Substitution series in a nanobody designed against a DUF1883 domain-containing protein

The target was a DUF1883 domain-containing protein.

Target sequence: MKFVHQREHLNEDDLVVIECSQTCNIRLMNDANFRSFKNGGRHTYHGGAFDKFPAKIAAPSTGFWNITIDTSGRKPSANAGHKPQFTHSIKIVRRSTSRLS

Starting nanobody (the binder), numbered sequentially along the chain: QLQLVESGGGLVQAGGSLRLSCTASGSTYEMGWFRQGPGKEREFVASILVGDGITYYVDSVKGRFTISRDNAKNTLYLQMNSLKSEDTAVYYCAAYLSPSSITFQHWGKGTRVTVSS

A model of the two together, with the target as the first chain:
């Protein structure tokens, strides 16, 4: 499966802000679930399918999160003569606080 | 229970270098360094995945700090070069034990680094 992947250290409630050029799946996973995701196995995640952008997903807790974007299950245009180019961006918006320990 | 013991902090002039060490009493999945400056929240500095050696850095230290690990000694290092006054903080060694964990759960007591101009 083809996917975009970025591993980031996030604090709880930091926002992952994602733009995609088309409907896409966006997942936040720990390392164990990301390994299972890569291997086609059972996994859990935060996120899901998004068709409106920007998509905003809050980090559920402080730690390392694997952010993935894929377009699995989207049918390509059958007759365009051009392939749509998938484009994306991932932006982290940090929670503003002086009290995080 | 996992114990993490830091050493190597001290007073250094701006532009200088320090090497921090952290010895872990047992196996870890990922180890890293965090720091807390005066009046600031504790922030991520650098980490290393123990199994494959992949490293991560906060942007403000890239090119100046190097994280490394001696596998035989269960010892994590942070080489800090080109130190700046904004690097002044208590530095904490941190670790977690399993890829199923989300957060760094084990913390040292910290070692103080003061960078004078």
């Amino acid at each position: 499966m083809k996917f975009v992947h970025q591993r980031e250290h996030l604090n709880e409630d930091d926002l992952v802000v994602i733009e995609c050029s088309q409907t896409c799946n966006i997942r936040l996973m720990n390392d164990a679930n990301f390994r299972s995701f890569k291997n086609g196995g059972r996994h859990t995640y935060h996120g899901g399918a998004f068709d409106k952008f920007p998509a905003k997903i809050a980090a559920p807790s402080t730690g390392f999160w694997n952010i993935t974007i894929d377009t699995s299950g989207r049918k390509p245009s059958a007759n365009a003569g051009h392939k749509p180019q998938f484009t994306h961006s991932i932006k982290i918006v940090r929670r503003s606080t002086s009290r995080l320990s | 229970q996992l114990q993490l013991v830091e050493s190597g902090g001290g007073l250094v002039q701006a532009g200088g270098s320090l090497r921090l060490s952290c010895t872990a009493s047992g196996s870890t999945y990922e180890m890293g360094w965090f720091r807390q400056g005066p009046g600031k929240e504790r922030e991520f500095v650098a980490s290393i995945l123990v199994g494959d050696g992949i490293t991560y850095y906060v942007d403000s230290v890239k090119g100046r700090f190097t994280i490394s690990r001696d596998n035989a000694k269960n010892t994590l290092y942070l080489q800090m070069n080109s130190l700046k006054s904004e690097d002044t903080a208590v530095y904490y060694c941190a670790a977690y034990l399993s890829p199923s964990s989300i957060t760094f759960q084990h913390w040292g007591k910290g070692t103080r680094v003061t960078v004078s101009s």

All structures and binding outcomes were computed predictions, not experimental measurements.

In step 1, S47T and Y56S were made together. Binder Ser47 had rested against target Phe64, and binder Tyr56 against target Arg7 and Phe64. Binding was expected to decrease relative to the starting design, which remained the working design. The variant could not be placed reliably on the target. Loss of the tyrosine ring was a plausible cause, although neither substitution was isolated.

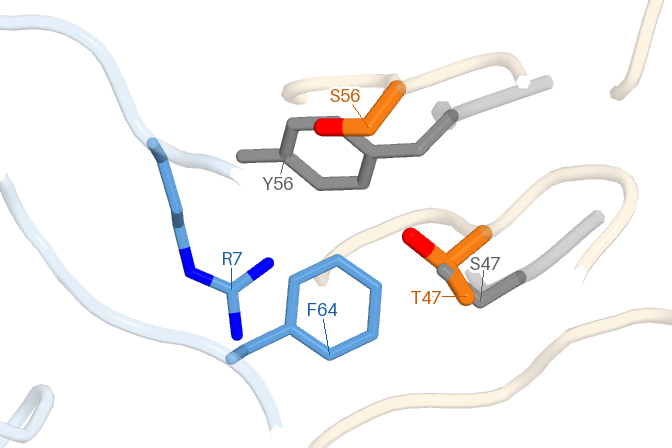
Y56S and S47T are shown near target Arg7 and Phe64, with old side chains gray, new ones orange and target residues blue. Throughout, dashed lines are the polar contacts of just the one model drawn; some don't hold up in repeat predictions, and the text doesn't count them.

Step 2 combined L49Q and Y56F. Both original residues touched target Arg7, and the tyrosine also met target Phe64. The predicted effect on binding was negative. No dependable arrangement of the complex emerged, so contacts could not show whether the polar glutamine or the missing hydroxyl mattered more.

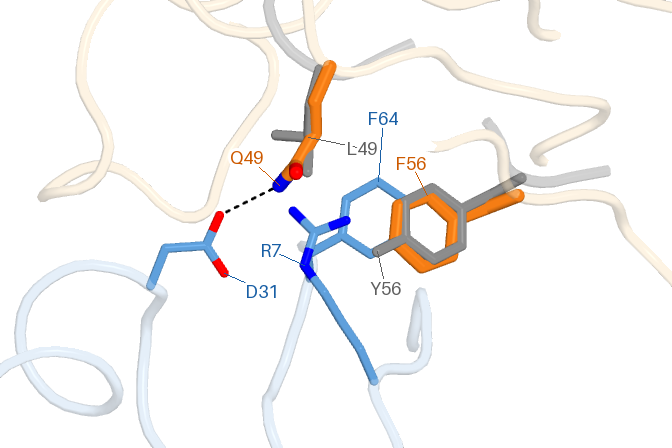
Y56F and L49Q are shown with target Arg7, Asp31 and Phe64.

Step 3 paired Y29H with Y56Q. Binder Tyr29 had hydrogen-bonded to target Asp31 and Arg35, while binder Tyr56 covered target Arg7 and Phe64. The computed outcome was a large decline in binding. The binder's position became uncertain. Glutamine may have been a poor replacement for a ring lying against two flat target groups, but the histidine could also have contributed.

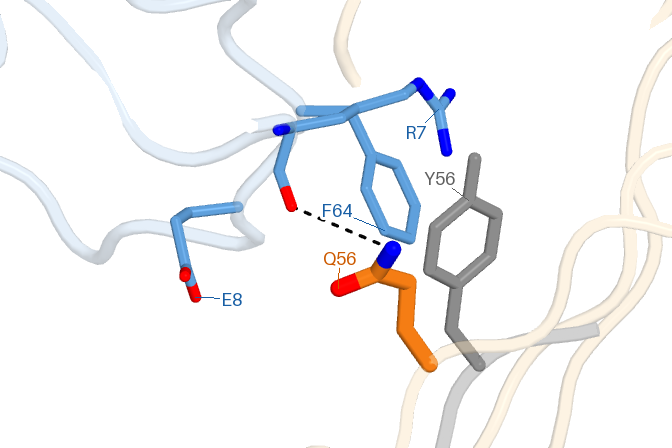
Y56Q is shown with target Arg7, Glu8 and Phe64.

Step 4 introduced T103A at a threonine that only grazed target Thr62 and Gly63. In the modelled complex, the variant bound more favorably than the working design and replaced it. Alanine made the same marginal contacts, leaving the gain unexplained.

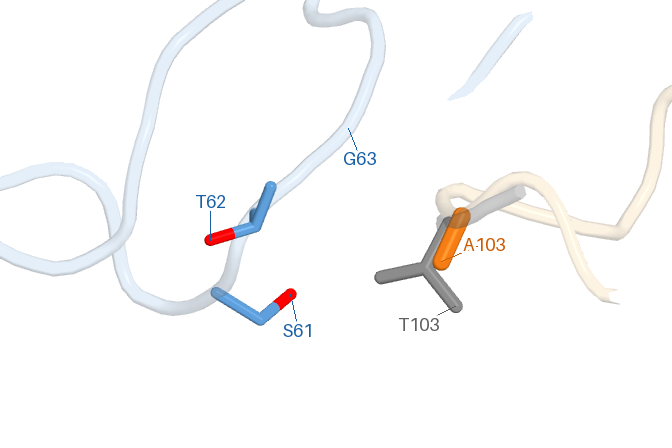
T103A is shown with target Ser61, Thr62 and Gly63.

Step 5 applied L49Q alone to the leucine lying against target Arg7. Binding was expected to weaken, and the leucine was kept. Binder Gln49 hydrogen-bonded to target Asp31 instead, which apparently did not compensate for the lost nonpolar contact with the arginine.

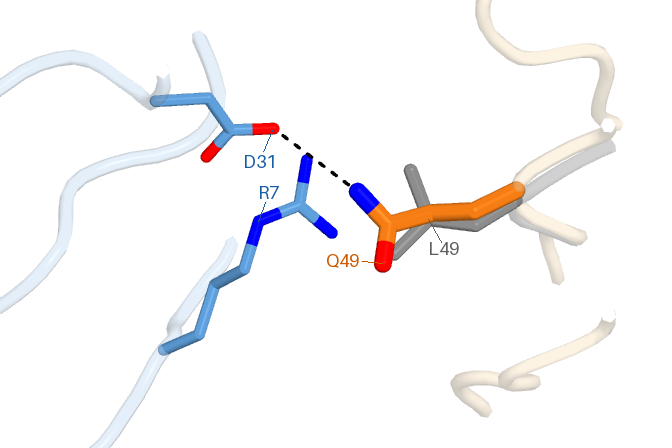
L49Q is shown with target Arg7 and Asp31.

Step 6 combined Y29H and Y96S. Binder Tyr29 had hydrogen-bonded to target Asp31 and Arg35, and binder Tyr96 to target Arg7. The predicted effect on binding was positive, and both substitutions joined T103A in the working design. Binder His29 still touched and hydrogen-bonded to target Asp31, but binder Ser96 had no stable partner, and neither His29 nor Pro99 of the binder reached target Arg35. These losses offered no explanation for the improvement.

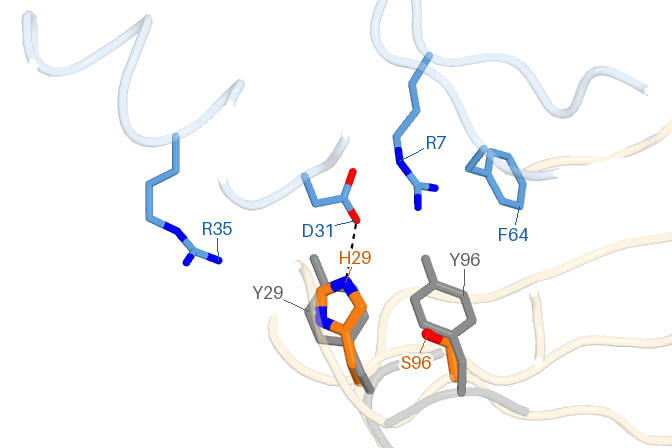
Y29H and Y96S are shown with target Arg7, Asp31, Arg35 and Phe64.

In step 7, H29R and F104W replaced the histidine bonded to target Asp31 and the phenylalanine resting on target Phe64. The computed outcome was a steep decline in binding, and neither was retained. The binder sat differently: its Arg29 had no lasting contact, and its Trp104 lay against target Val17, Pro54 and Lys56, with a main-chain hydrogen bond to that proline. One or both larger side chains may have fitted the original site poorly.

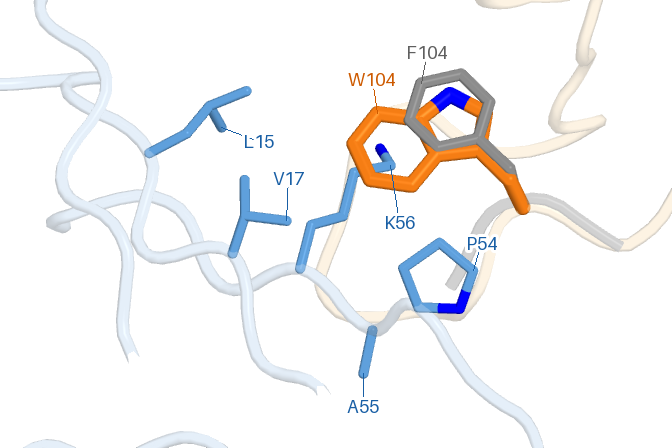
F104W is shown with target Val17, Pro54 and Lys56, with the old binder superimposed on the new pose.

Step 8 made S96Y, returning tyrosine to a position where serine had no consistent target contact. The variant was modelled as binding far less favorably than the working design and was set aside. It had no reliable placement from which to read contacts. Since binder Tyr96 had earlier been accommodated alongside binder Tyr29, its effect appeared to depend on other residues.

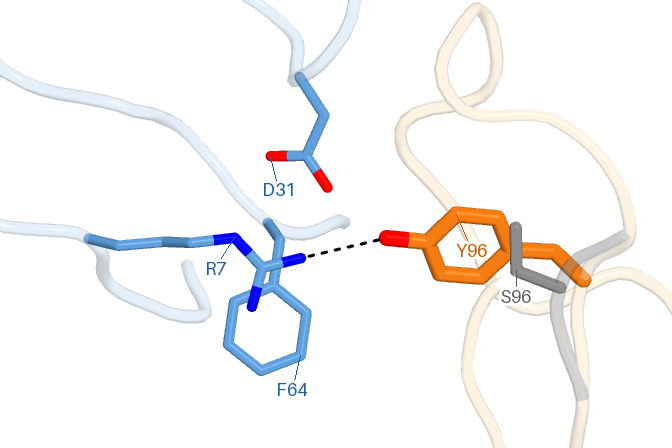
S96Y is shown with target Arg7, Asp31 and Phe64.

Step 9 combined S96Y with I102N. Binder Ser96 lacked a partner, whereas binder Ile102 touched target Asn30, Gly63 and Trp65 and shared a main-chain hydrogen bond with target Phe64. Binding was expected to increase, and this variant became the working design. Binder Tyr96 again hydrogen-bonded to target Arg7. Binder Asn102 lay against target Gly63, Phe64 and Trp65, kept the main-chain bond and added a side-chain hydrogen bond to the backbone of target Phe64. Only I102N distinguished this variant from that of step 8, suggesting that the amide helped secure the binder to the target strand.

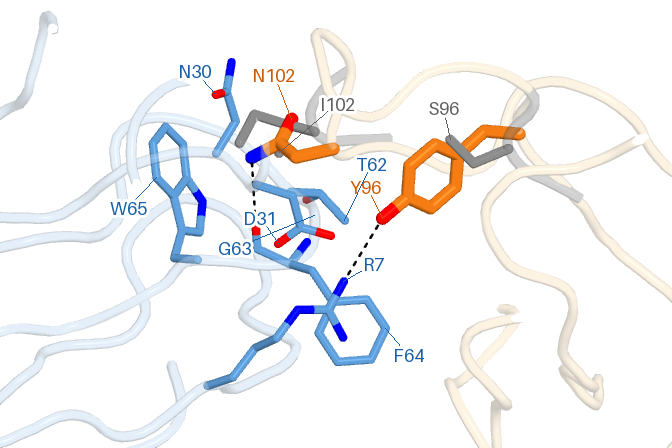
I102N and S96Y are shown with target Arg7, Gly63, Phe64 and Trp65.

Step 10 introduced Y56D at the tyrosine covering target Arg7 and Phe64. The predicted effect on binding was strongly negative, so tyrosine stayed. Binder Asp56 still touched target Phe64, but lost target Arg7 and lay near the similarly charged target Glu8. The binder shifted, and its Pro99 lost a main-chain hydrogen bond to target Asp31. Charge repulsion probably compounded the loss of the ring.

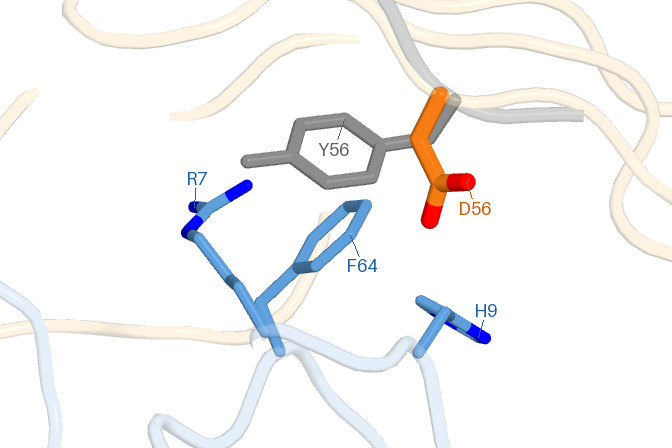
Y56D is shown with target Arg7, His9 and Phe64.

Step 11 paired L49R with N102P. Binder Leu49 had contacted target Arg7, and binder Asn102 the target strand from Gly63 to Trp65. The computed outcome was a large drop in binding, and the pair was discarded. No trustworthy geometry was obtained. The new arginine may have repelled target Arg7, and proline lacked the side-chain amide that had bonded to the strand.

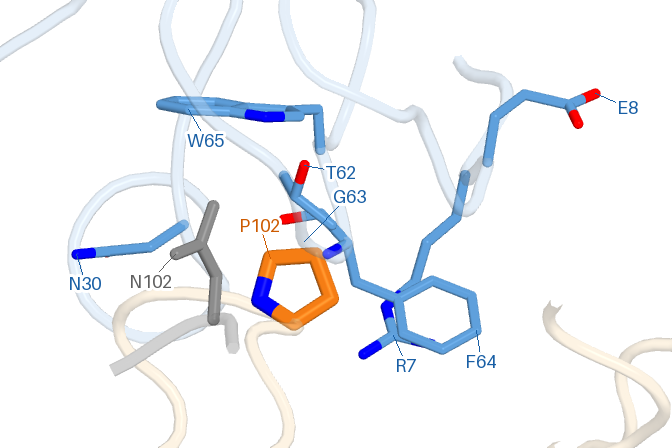
N102P is shown with target Gly63, Phe64 and Trp65, with the variant superimposed on the earlier design's pose.

Step 12 combined E30I and N102S. Binder Glu30 had formed a salt bridge with target Arg7 and touched target Phe64, despite lying near the acidic target Asp31; binder Asn102 had bonded to the target Phe64 backbone. In the model, the variant bound much less favorably than the working design and was not kept. Its placement was unresolved. Isoleucine could not preserve the salt bridge, a likely cost that was not separated from that of the shorter serine.

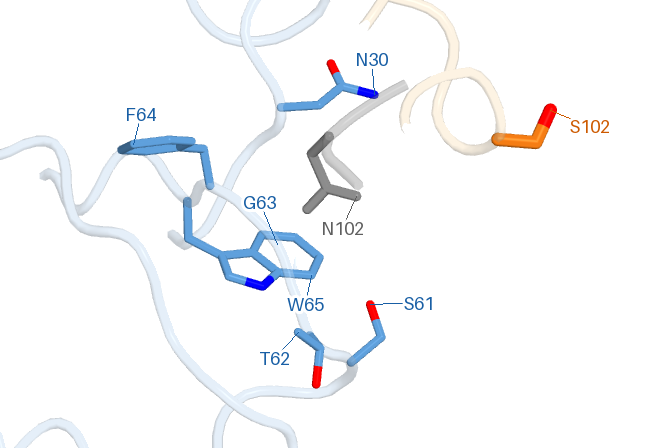
N102S is shown with target Gly63, Phe64 and Trp65, with the variant overlaid on the earlier design's pose.

In step 13, Y96R and S100D replaced the tyrosine hydrogen-bonded to target Arg7 and the serine that had a backbone hydrogen bond with target Asn30. Binding was expected to fall sharply, and the working design stood. Binder Arg96 formed a salt bridge with target Asp31 but approached target Arg7, while binder Asp100 kept the backbone bond. Binder Pro99 lost its main-chain bond to target Asp31, and binder Asn102 traded packing against target Phe64 for target Asn30. Repulsion between the arginines may have disturbed the loop, though the aspartate's share was unknown.

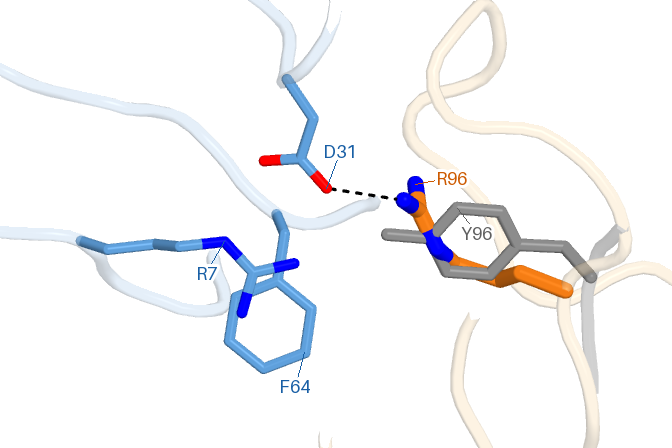
Y96R is shown with target Arg7, Asp31 and Phe64.

Step 14 combined L49E and S100Y, at the leucine beside target Arg7 and the serine bonded to target Asn30. The predicted effect on binding was markedly negative, and neither was adopted. Yet binder Glu49 touched target Arg7 and formed a salt bridge with it, and binder Tyr56 gained a hydrogen bond to the same arginine. Binder Tyr100 kept the backbone bond and also met target Ala32. The added contacts did not account for the decline.

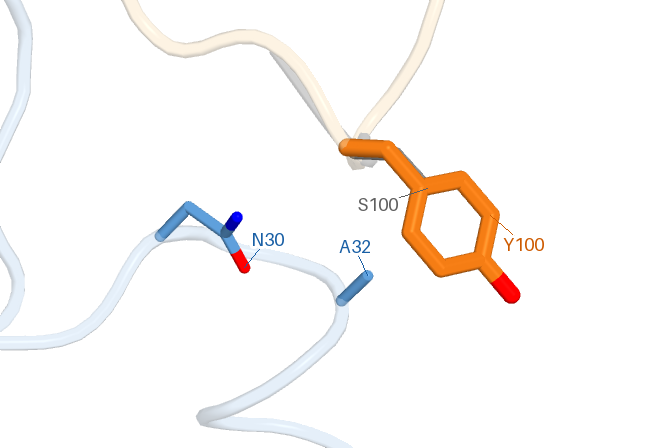
S100Y is shown with target Asn30 and Ala32.

Step 15 made L49E alone, again replacing the leucine against target Arg7. The computed outcome was a large decline in binding, so leucine remained. The salt bridge and the hydrogen bond from binder Tyr56 to target Arg7 both reappeared. Glutamate was thus enough to cause a large predicted loss, perhaps because binder Glu30 already paired with that arginine and a second carboxylate could not repay the cost of shedding water.

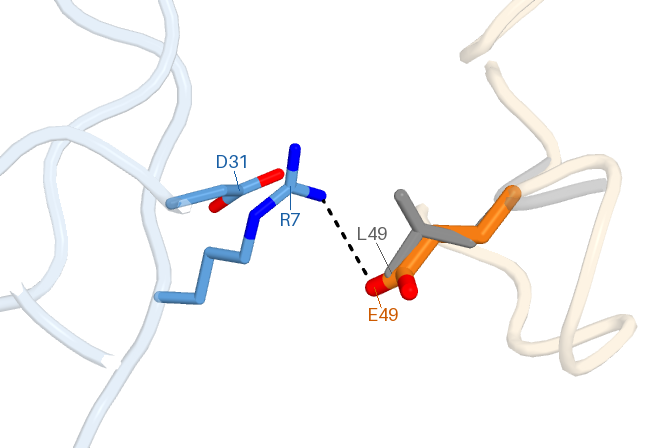
L49E is shown with target Arg7 and Asp31.

Step 16 paired H29N with N102I. Binder His29 had hydrogen-bonded to target Asp31, and binder Asn102 to the target Phe64 backbone. The variant was modelled as binding far less favorably than the working design and was dropped. It could not be positioned with confidence. This resembled step 8, which also had binder Tyr96 and Ile102 without Tyr29, so losing the amide at position 102 may have been sufficient.

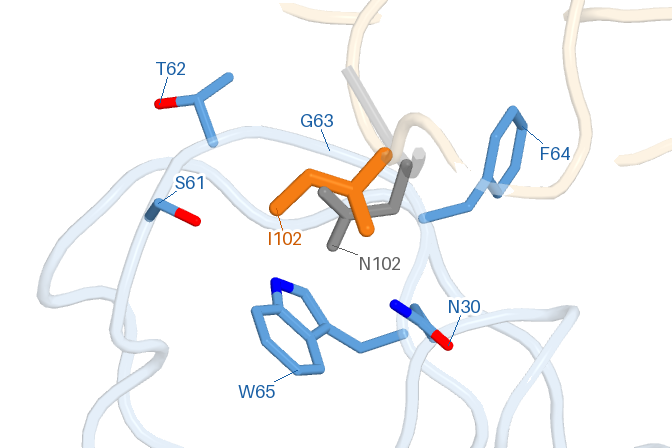
N102I is shown with target Asn30, Gly63, Phe64 and Trp65.

Step 17 combined H29Y and N102P, at the residues engaging target Asp31 and the target Gly63 to Trp65 strand, respectively. Binding was expected to decrease, leaving the working design unchanged. Binder Tyr29 hydrogen-bonded to target Asp31 and Arg35, and binder Pro99 regained contact with that arginine. Binder Pro102 touched target Asn30, Gly63 and Trp65 and kept the main-chain bond to target Phe64. The side-chain bond was absent, and proline's rigidity may have added a cost.

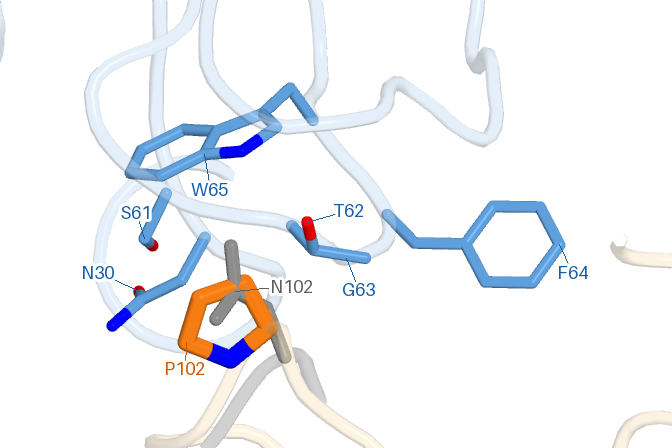
N102P is shown with target Asn30, Gly63, Phe64 and Trp65.

Step 18 combined H29Y and N102G, replacing the same partners of target Asp31 and the target strand. The predicted effect on binding was about neutral, and the working design was retained. Binder Tyr29 touched and hydrogen-bonded to target Asp31, while binder Gly102 kept only the main-chain bond to target Phe64. Comparison with step 17 suggested that flexible glycine suited this backbone pairing better than proline, and that the amide was dispensable in this combination.

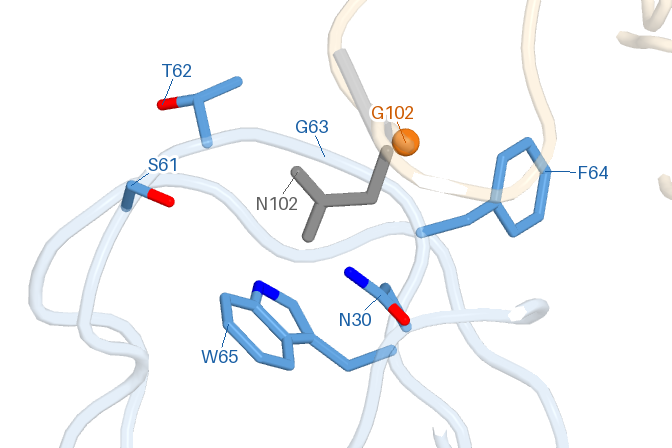
N102G is shown with target Asn30, Gly63, Phe64 and Trp65.

The best design overall was that of step 9, which differed from the start by Y29H, I102N and T103A. It was predicted to bind far more favorably than the starting design, with a confidently modelled interface.

Final sequence: QLQLVESGGGLVQAGGSLRLSCTASGSTHEMGWFRQGPGKEREFVASILVGDGITYYVDSVKGRFTISRDNAKNTLYLQMNSLKSEDTAVYYCAAYLSPSSNAFQHWGKGTRVTVSS

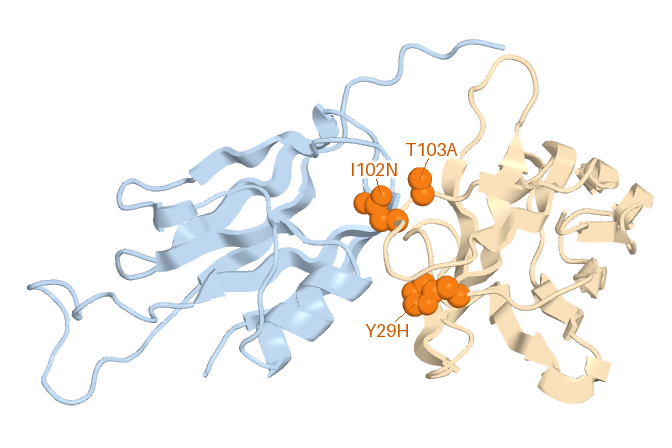
The whole final complex is shown with the target pale blue, the binder pale orange and side chains differing from the start as orange spheres.

Taken together, the predictions favored a binder that surrounded target Arg7 and Phe64. On the binder, Glu30 supplied the salt bridge to the arginine, Leu49 a nonpolar contact and Tyr96 a hydrogen bond, while the ring of Tyr56 covered both target residues. Binder Phe44, Ser47 and Phe104 also lay against target Phe64, and binder Phe34 and Phe44 against target His9, although none of these was varied alone. At target Asp31, the models favored a hydrogen-bonding ring, histidine or tyrosine, at binder position 29. Backbone hydrogen bonds joined binder Pro99 and Ser100 to the target stretch from Asn30 to Ala32.

Binder positions 29, 96 and 102 were best considered together: with His29 and Tyr96, the predictions preferred asparagine to isoleucine at 102, where it bonded to the target backbone. Alanine was preferred to threonine at binder position 103. The predictions disfavored glutamine or glutamate at binder position 49, even with new polar contacts, and aspartate at 56. They also disfavored the paired substitutions that removed binder Glu30, enlarged binder Phe104 or placed another arginine near target Arg7.